Our target is a PqqD family protein from Streptomyces, or possibly just one domain of it. The site is a patch of strands and connecting loops, bordered by the end of a helix. Our binder is an antibody Fv, and numbering runs sequentially along each chain shown.

The target: MPLADTRRLRLVGSLHLQPGPEGTAQVVDDRTFTAAHVNTSARILLEALREPRTQEDLQAIFAKAADCSQKETVGPVARLVEELVEYGWVEEVDGEA

The starting antibody: VH: QVQLLESGAELARPGASVKLSCKASGYTFTNAYYQWVRQRPGQGLEWIGAIDANSGSTRYSQKFKGKATLTADTSSSTASMQLSSLASEDSAVYYCARNEYLKQYWGQGTSVTVSS VL: DIQMTQSPSSLSASLGGKVTITCKANQDIYLGIAWYQHKPGKGPRLLIYYLDRLLSGISSRFSGSGSGRDYSFSISNLEPEDAATYYCLQIYTKPQTFGGGTKLEIK

Backbone model:
Amino acid sequence: MPLADTRRLRLVGSLHLQPGPEGTAQVVDDRTFTAAHVNTSARILLEALREPRTQEDLQAIFAKAADCSQKETVGPVARLVEELVEYGWVEEVDGEA
Amino acid sequence: QVQLLESGAELARPGASVKLSCKASGYTFTNAYYQWVRQRPGQGLEWIGAIDANSGSTRYSQKFKGKATLTADTSSSTASMQLSSLASEDSAVYYCARNEYLKQYWGQGTSVTVSS
Amino acid sequence: DIQMTQSPSSLSASLGGKVTITCKANQDIYLGIAWYQHKPGKGPRLLIYYLDRLLSGISSRFSGSGSGRDYSFSISNLEPEDAATYYCLQIYTKPQTFGGGTKLEIK
């Protein structure tokens, strides 16, 4: 599912990120009382989403972390955001009330 | 503070369906997450599935895919589980839980008996 | 699905004592474990999630520990109301799976 570039996204308020080995993380959800282990790519985006971000913001952040061009991150970021929204970990912020 | 009121005991024939409900009363939040668990006679607890009432997203144990269907209605604070194609091994006590931020509330259990 | 092997299946202990229950997963679950209490005629009760996080209102006499595949749950200063069946639940991946349970009797 494609996301509009102007859409602002953030972590749902119940999530806690815990450091994991080798740049990974654990996600703990205080609403569902569940946990999950996430890879470095997911951790980078989840950490960035502690603050509201557009998909373009995430692309820039991920490109810097992966030492690649921002254009190269468009597809991977879109796919990962879609997965995180589907998991219920990332939500749209209503910027217009 | 929150109490879960579950639907009453069910007696069903093999092949039938039943729908169990779980209604939250008292002060509730809209971002509820419900889960369902069962216990067959003499057995331990089995996790059935869960529904995020906010998104409608569902997850099922593989054993219960096609058997259980979860729904939730945020306006009435009610979660429901439909059990289809009932068989004798589905005779059990079924529990619902409602999760809110840092809180989890459980029903008293609903007995389902499938005649064989 | 992740299999949880819980032991012992039953145990008996004295008031004021301490008991420990173990669960072993068939793969790493990265601290993604919860512990439940279940008494006849009542719904299950979540005591601890994500290794050692007590829910509000749960006594600190309950504790959890472990790592990797091996996890433990302890109750100290046993009280009569601790008589129940206890279950571990892996909360690391869906579907969640319970251990087989441990029936605790207080003598």

Every structure and binding effect we discuss is computed, and none has been measured. We compare each variant with the incumbent, the best design so far.

At the outset, the heavy chain holds the target's loop from Asp30 to Thr32, the light chain follows the next strand out to target His37, and both meet around target Phe33.

## Variant 1

We begin with heavy-chain Ser57→Asp and Leu102→Ile, a pair predicted to impair binding. In the incumbent, Ser57 grazes target Glu86, while Leu102 rests on target Asp30 and hydrogen-bonds to it backbone to backbone. The variant cannot be placed reliably. Aspartate may repel the glutamate, and isoleucine may strain the loop, but we cannot separate the two.

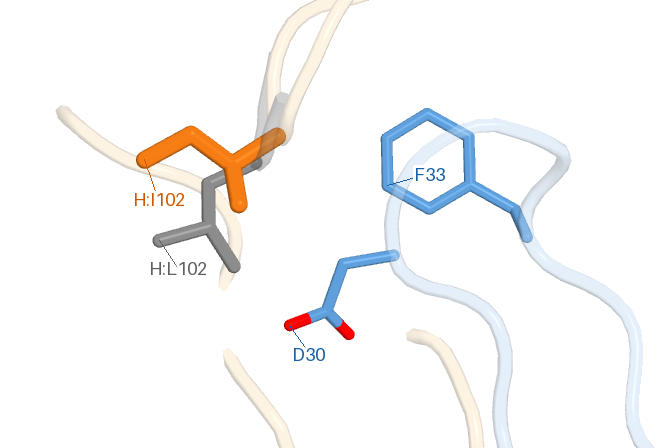
Heavy-chain Leu102→Ile beside target Asp30 and Phe33, with the old side chain gray, the new one orange and target residues blue. Only one of the repeated predictions is pictured each time, with dashes for its possible hydrogen bonds; the description keeps to bonds found in a majority of the models.

## Variant 2

Heavy-chain Asn31→Tyr with light-chain Ile91→Tyr is predicted to destabilize the complex greatly. Asn31 makes a backbone hydrogen bond to target Arg31. Ile91 lies against target Thr34 and Ala35, pairing its backbone with the latter's. No trustworthy binding mode remains, perhaps because one or both rings are too bulky for such close approaches.

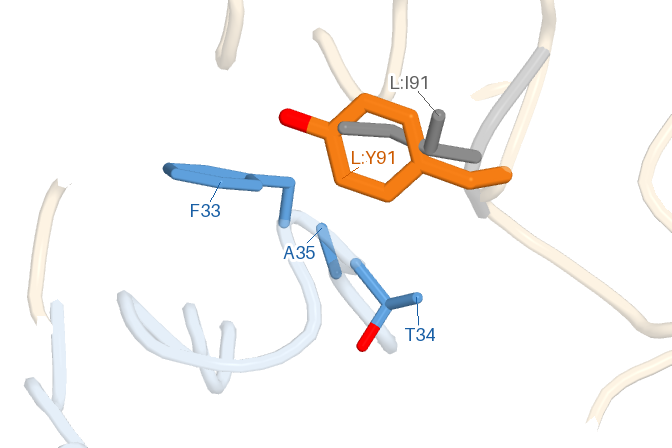
Light-chain Ile91→Tyr near target Phe33, Thr34 and Ala35, with the variant overlaid on the earlier design's pose.

## Variant 3

On its own, heavy-chain Tyr33→Lys is predicted to diminish binding sharply. The tyrosine sits against target Thr32, and with lysine the docking becomes uncertain. A broad ring probably supports the target's loop in a way that a flexible, charged chain cannot.

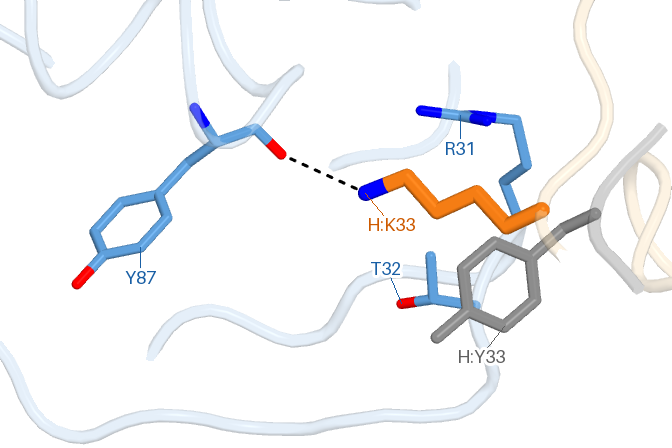
Heavy-chain Tyr33→Lys with target Arg31, Thr32 and Tyr87.

## Variant 4

Next come heavy-chain Glu100→Tyr and light-chain Gln96→Asn, together computed to be highly unfavorable. Glu100 only skims target Asp30, Arg31 and Phe33, and Gln96 skims target Phe33 and Thr34. Yet the variant has no dependable pose, so these residues may matter for shaping the antibody's own loops.

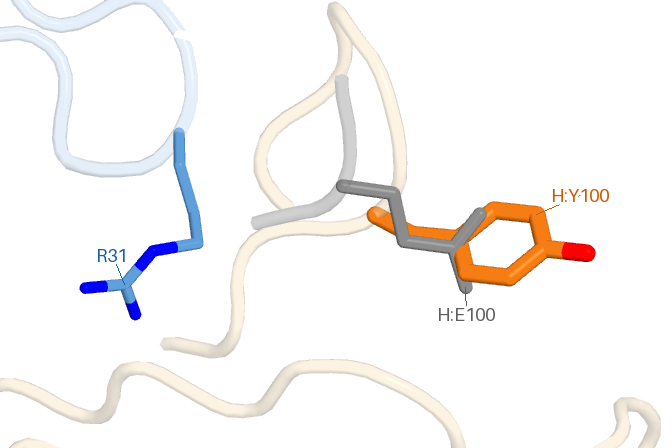
Heavy-chain Glu100→Tyr and target Arg31.

## Variant 5

Light-chain Tyr92→Phe is predicted to leave binding about the same. Either ring lies against target Ala36 and His37, which suggests that the hydroxyl contributes little. The incumbent stays.

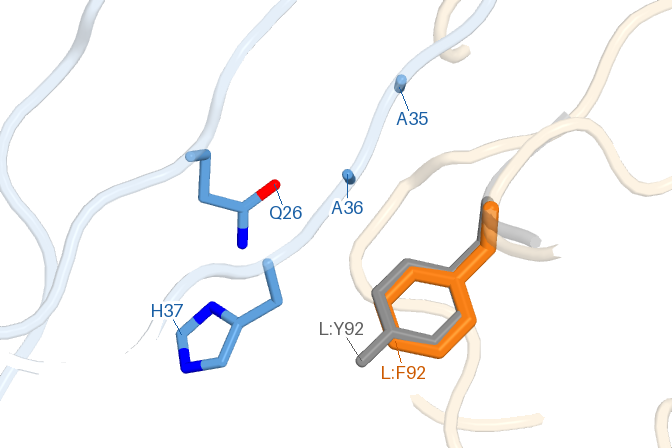
Light-chain Tyr92→Phe among target Gln26, Ala35, Ala36 and His37.

## Variant 6

With light-chain Arg53→Phe and Tyr92→Lys, the antibody is predicted to bind more weakly. Arg53 gives up its salt bridge to target Asp30, and phenylalanine finds no lasting partner. Lys92 merely brushes the strand where tyrosine rested. Heavy-chain Asn99 also loses its hydrogen bond to the backbone of target Arg31. Any of these losses could contribute.

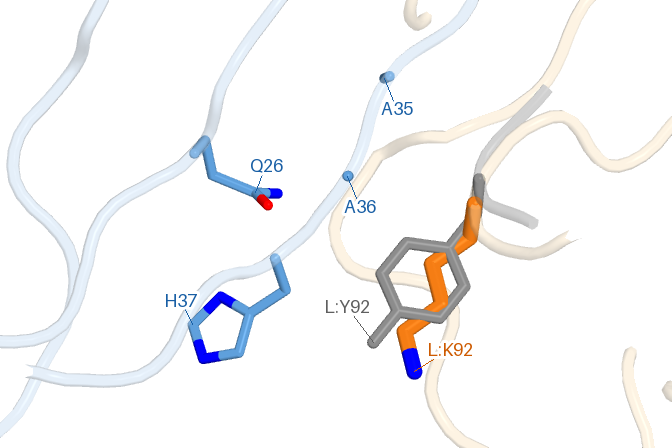
Light-chain Tyr92→Lys next to target Gln26, Ala35, Ala36 and His37.

## Variant 7

Heavy-chain Glu100→Tyr, now alone, is predicted to impair binding. Again the pose is uncertain. The glutamate's glancing contacts explain little, though its charge may suit nearby target Arg31. The setback is smaller than in variant 4, implying that light-chain Gln96→Asn adds to the damage there.

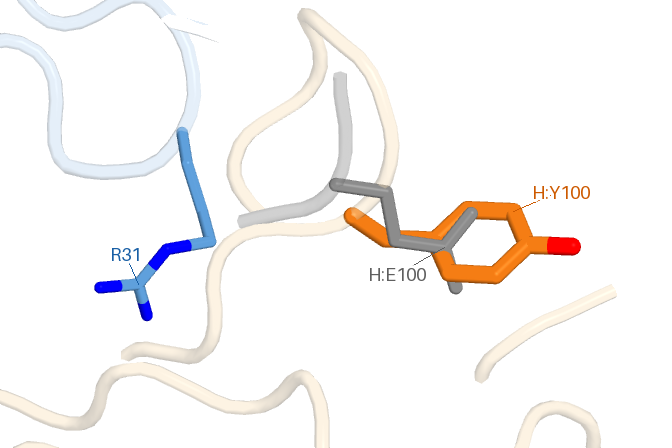
Heavy-chain Glu100→Tyr shown with target Arg31.

## Variant 8

Combining heavy-chain Asn31→Asp and Leu102→Gly is computed to be unfavorable. Position 31 loses its backbone hydrogen bond to target Arg31, and position 102 loses both its packing and its backbone bond with target Asp30. Glycine may leave the loop too mobile. A new hydrogen bond from light-chain Tyr50 to target Gln26 evidently does not compensate.

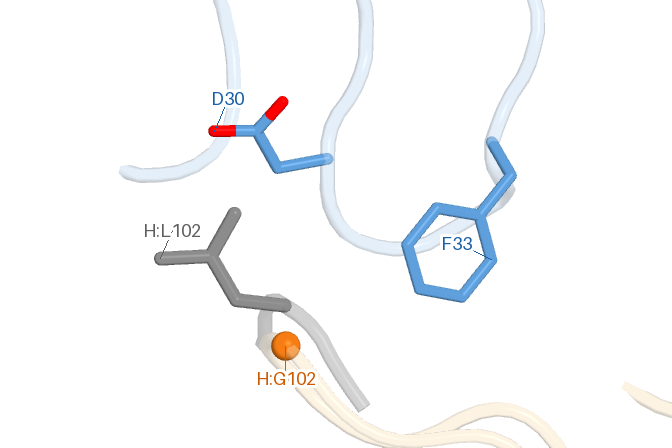
Heavy-chain Leu102→Gly near target Asp30 and Phe33.

## Variant 9

Light-chain Pro95→Thr is predicted to improve binding. Neither residue keeps a contact with the target, but neighboring light-chain Lys94 now settles against target Tyr87. Proline restricts the backbone, so replacing it plausibly lets the loop adjust. This variant becomes the incumbent.

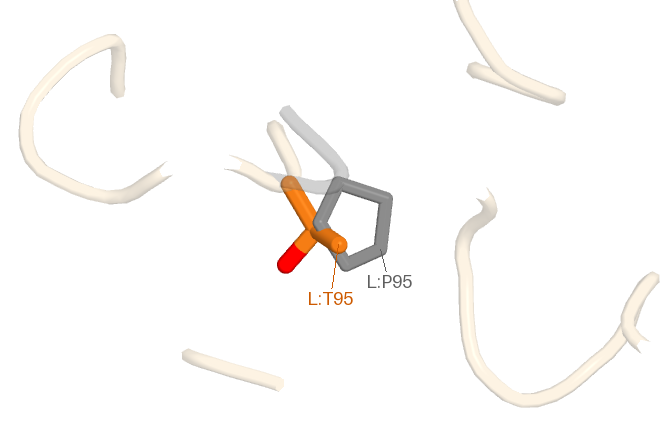
Light-chain Pro95→Thr, with no target residue close enough to draw.

## Variant 10

Heavy-chain Tyr33→Lys returns alongside heavy-chain Lys103→Arg, and the pair is predicted to destabilize the complex severely. Tyr33 lies on target Thr32, whereas Lys103 only grazes target Phe33. The variant cannot be docked with confidence. Variant 3 suggests that losing the tyrosine is explanation enough, so we learn little about the arginine.

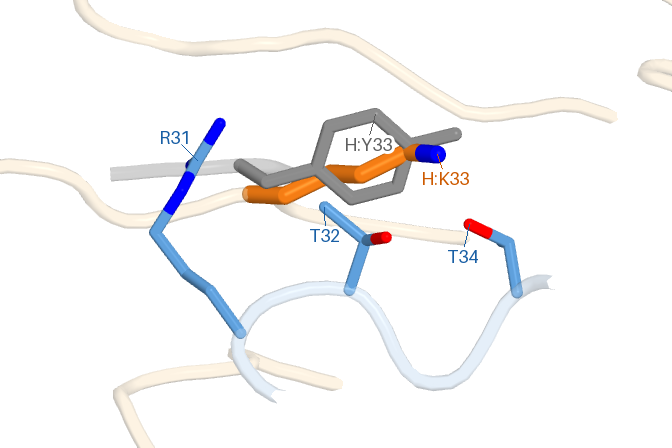
Heavy-chain Tyr33→Lys with target Arg31, Thr32 and Thr34.

## Variant 11

The substitution heavy-chain Tyr101→Asp is predicted to diminish binding. Tyrosine covers target Ser14 and Asp30, while aspartate holds no stable contact, and heavy-chain Leu102 loses its backbone bond to target Asp30. Repulsion between the carboxylates is a likely cause.

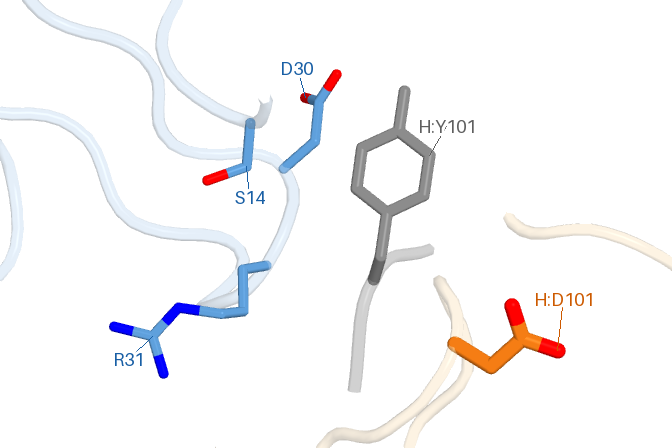
Heavy-chain Tyr101→Asp beside target Ser14, Asp30 and Arg31.

## Variant 12

For heavy-chain Tyr101→Thr with light-chain Tyr30→Arg, predicted binding is essentially unchanged. Threonine hardly reaches target Ser14 and Asp30. The arginine keeps the packing on target His37, adds a hydrogen bond to it, and makes a backbone hydrogen bond to target Gln26. A gain may offset a loss, or neutral threonine may simply be tolerated. We keep the incumbent.

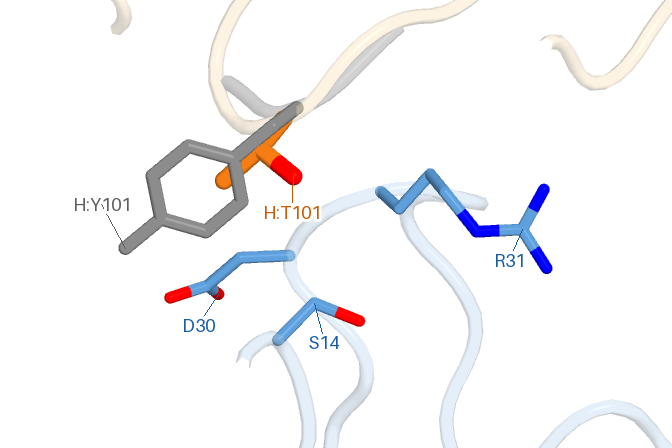
Heavy-chain Tyr101→Thr beside target Ser14, Asp30 and Arg31.

## Variant 13

The variant carrying heavy-chain Asn99→Gln and light-chain Tyr50→Leu is predicted to bind far more weakly. Asn99 hydrogen-bonds to the backbone of target Arg31 and Thr32 and leans on target Phe33. Tyr50 hydrogen-bonds to target Gln18 and covers target Val28 and Ala35. No reliable arrangement emerges afterward. Glutamine may overreach, and leucine lacks both ring and hydroxyl, so either could be responsible.

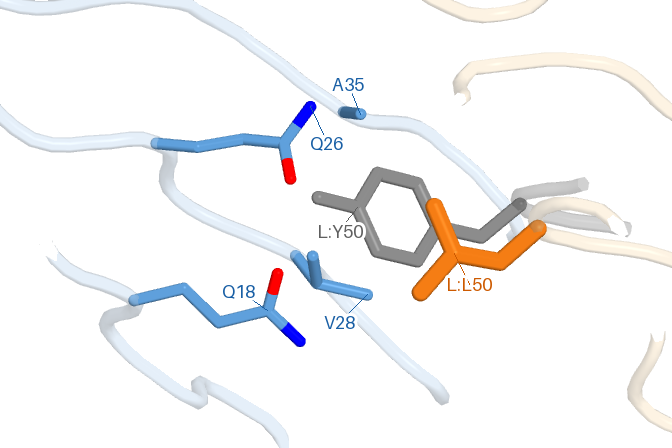
Light-chain Tyr50→Leu among target Gln18, Gln26, Val28 and Ala35.

## Variant 14

Heavy-chain Ser57→Arg with light-chain Thr93→Phe is predicted to boost binding. Both original residues are at the fringe of contact. Arg57 now lies along target Glu86 and hydrogen-bonds to the backbone of target Val85 and Glu86, where exposed carbonyls at a helix end would welcome a positive donor. Heavy-chain Arg59 joins in with a salt bridge to target Glu86 and a bond to its backbone.

Meanwhile, light-chain Phe93 nestles against target Ala36, Tyr87 and Trp89, a natural setting for a ring, and pairs backbones with target Ala35. At target Phe33, light-chain Ile91 gains contact as heavy-chain Gln104 loses it. We cannot divide the credit, and both substitutions enter the incumbent.

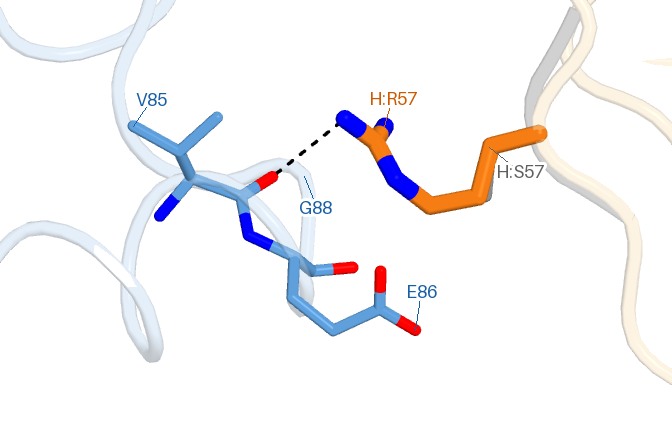
Heavy-chain Ser57→Arg with target Val85, Glu86 and Gly88, the old binder overlaid on the new pose.

## Variant 15

Changing heavy-chain Arg57→Lys and light-chain Phe93→Asn is computed to be unfavorable. Lysine still touches target Glu86 but lacks arginine's backbone bonds. Asparagine loses the aromatic packing and the backbone pairing with target Ala35. Also gone are the heavy-chain Arg59 salt bridge, the heavy-chain Asn31 bond to target Arg31, and light-chain Ile91's contact with target Phe33. Positive charge at position 57 is apparently not enough to preserve this network.

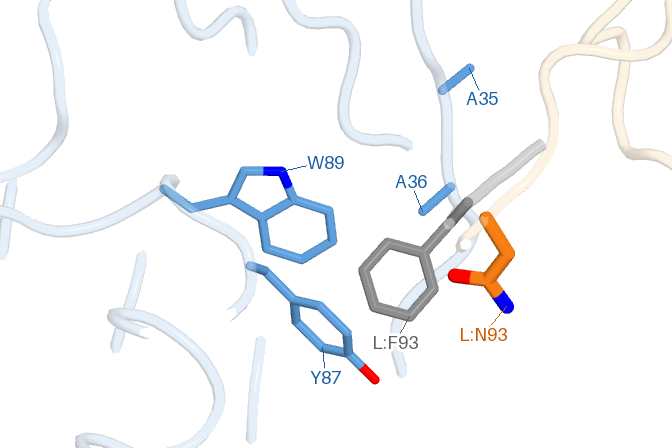
Light-chain Phe93→Asn among target Ala35, Ala36, Tyr87 and Trp89.

## Variant 16

Taken alone, heavy-chain Leu102→Ile is predicted to impair binding. Isoleucine keeps both the packing and the backbone bond with target Asp30, so the local contacts offer no explanation. Farther away, light-chain Ile91 gains packing on target Ala35, and heavy-chain Arg59 loses its bond to the backbone of target Glu86. Branching near the backbone may shift the fit subtly.

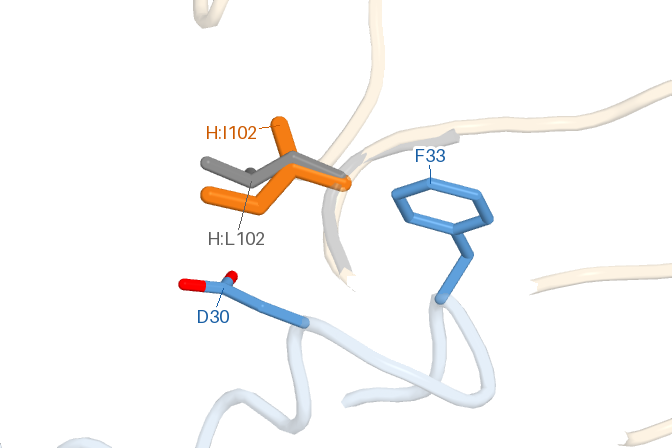
Heavy-chain Leu102→Ile near target Asp30 and Phe33.

## Variant 17

Heavy-chain Asn31→Asp by itself is computed to be roughly neutral. The backbone hydrogen bond to target Arg31 persists, and the added charge brings no evident benefit. This points toward the glycine as the trouble in variant 8, although the background differs. The incumbent stands.

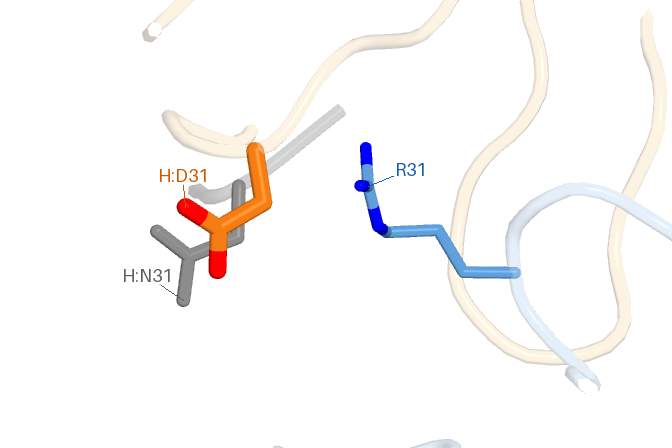
Heavy-chain Asn31→Asp and target Arg31.

## Variant 18

Together, heavy-chain Asn54→Gly and light-chain Tyr92→Asn are predicted to stabilize the complex. Position 54 has no persistent target contact before or after, and Asn92 trades the packing on target Ala36 and His37 for a light touch along the strand.

The gains lie elsewhere. Light-chain Tyr30 and Leu31 settle on target Gln26, and light-chain Tyr50 hydrogen-bonds to the backbone of target Asp29 while leaving target Ala35. Hydrogen bonds from heavy-chain Asn99 to target Arg31 and from light-chain Tyr49 to target Asp30 disappear. The light chain may be reseating, but the contacts do not tell us which substitution helps. Both are carried forward.

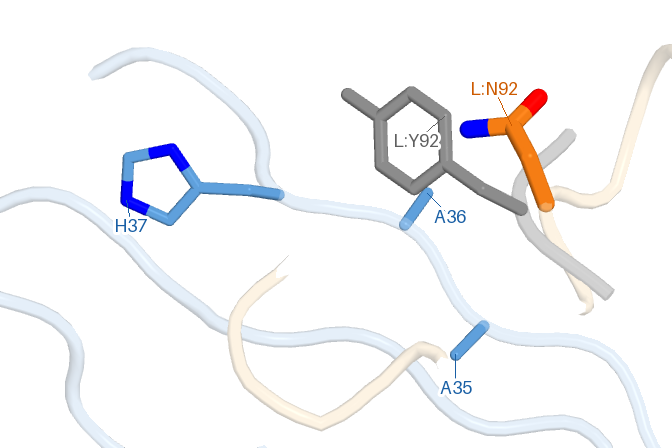
Light-chain Tyr92→Asn beside target Ala35, Ala36 and His37.

## What the target wants

Variant 18 is our best design, carrying heavy-chain Asn54→Gly and Ser57→Arg with light-chain Tyr92→Asn, Thr93→Phe and Pro95→Thr. It is predicted to bind far more tightly than the starting antibody, with a confidently modelled interface.

The final antibody: VH: QVQLLESGAELARPGASVKLSCKASGYTFTNAYYQWVRQRPGQGLEWIGAIDAGSGRTRYSQKFKGKATLTADTSSSTASMQLSSLASEDSAVYYCARNEYLKQYWGQGTSVTVSS VL: DIQMTQSPSSLSASLGGKVTITCKANQDIYLGIAWYQHKPGKGPRLLIYYLDRLLSGISSRFSGSGSGRDYSFSISNLEPEDAATYYCLQINFKTQTFGGGTKLEIK

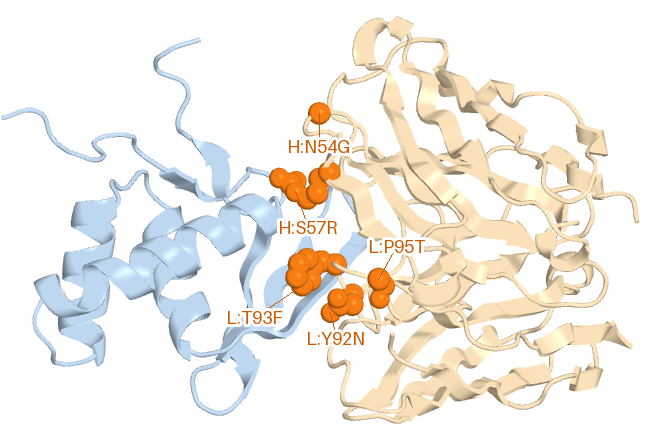
The whole final complex, with the target pale blue, the binder pale orange and side chains that differ from the start as orange spheres.

The predictions favor preserving the grip on the target's Asp30 to Thr32 loop. That means heavy-chain Tyr33 against Thr32, Asp52 pairing with Arg31, the short amide of Asn99 on the loop's backbone, and Leu102 against Asp30. Heavy-chain position 31 accepts asparagine or aspartate. Target Phe33 stays surrounded by hydrophobic and aromatic side chains, namely light-chain Leu46, Tyr49, Tyr50 and Leu55.

They also favor extending to the target's helix end, with heavy-chain Arg57 and Arg59 at target Glu86 and an aromatic ring at light-chain 93 against target Tyr87 and Trp89. Light-chain 91 and 93 pair backbones with target Ala35, while light-chain 92 can do without a ring and light-chain 95 does better with threonine than proline.

In the heavy chain, the predictions argue against lysine at 33, tyrosine at 100, aspartate at 101, and isoleucine or probably glycine at 102.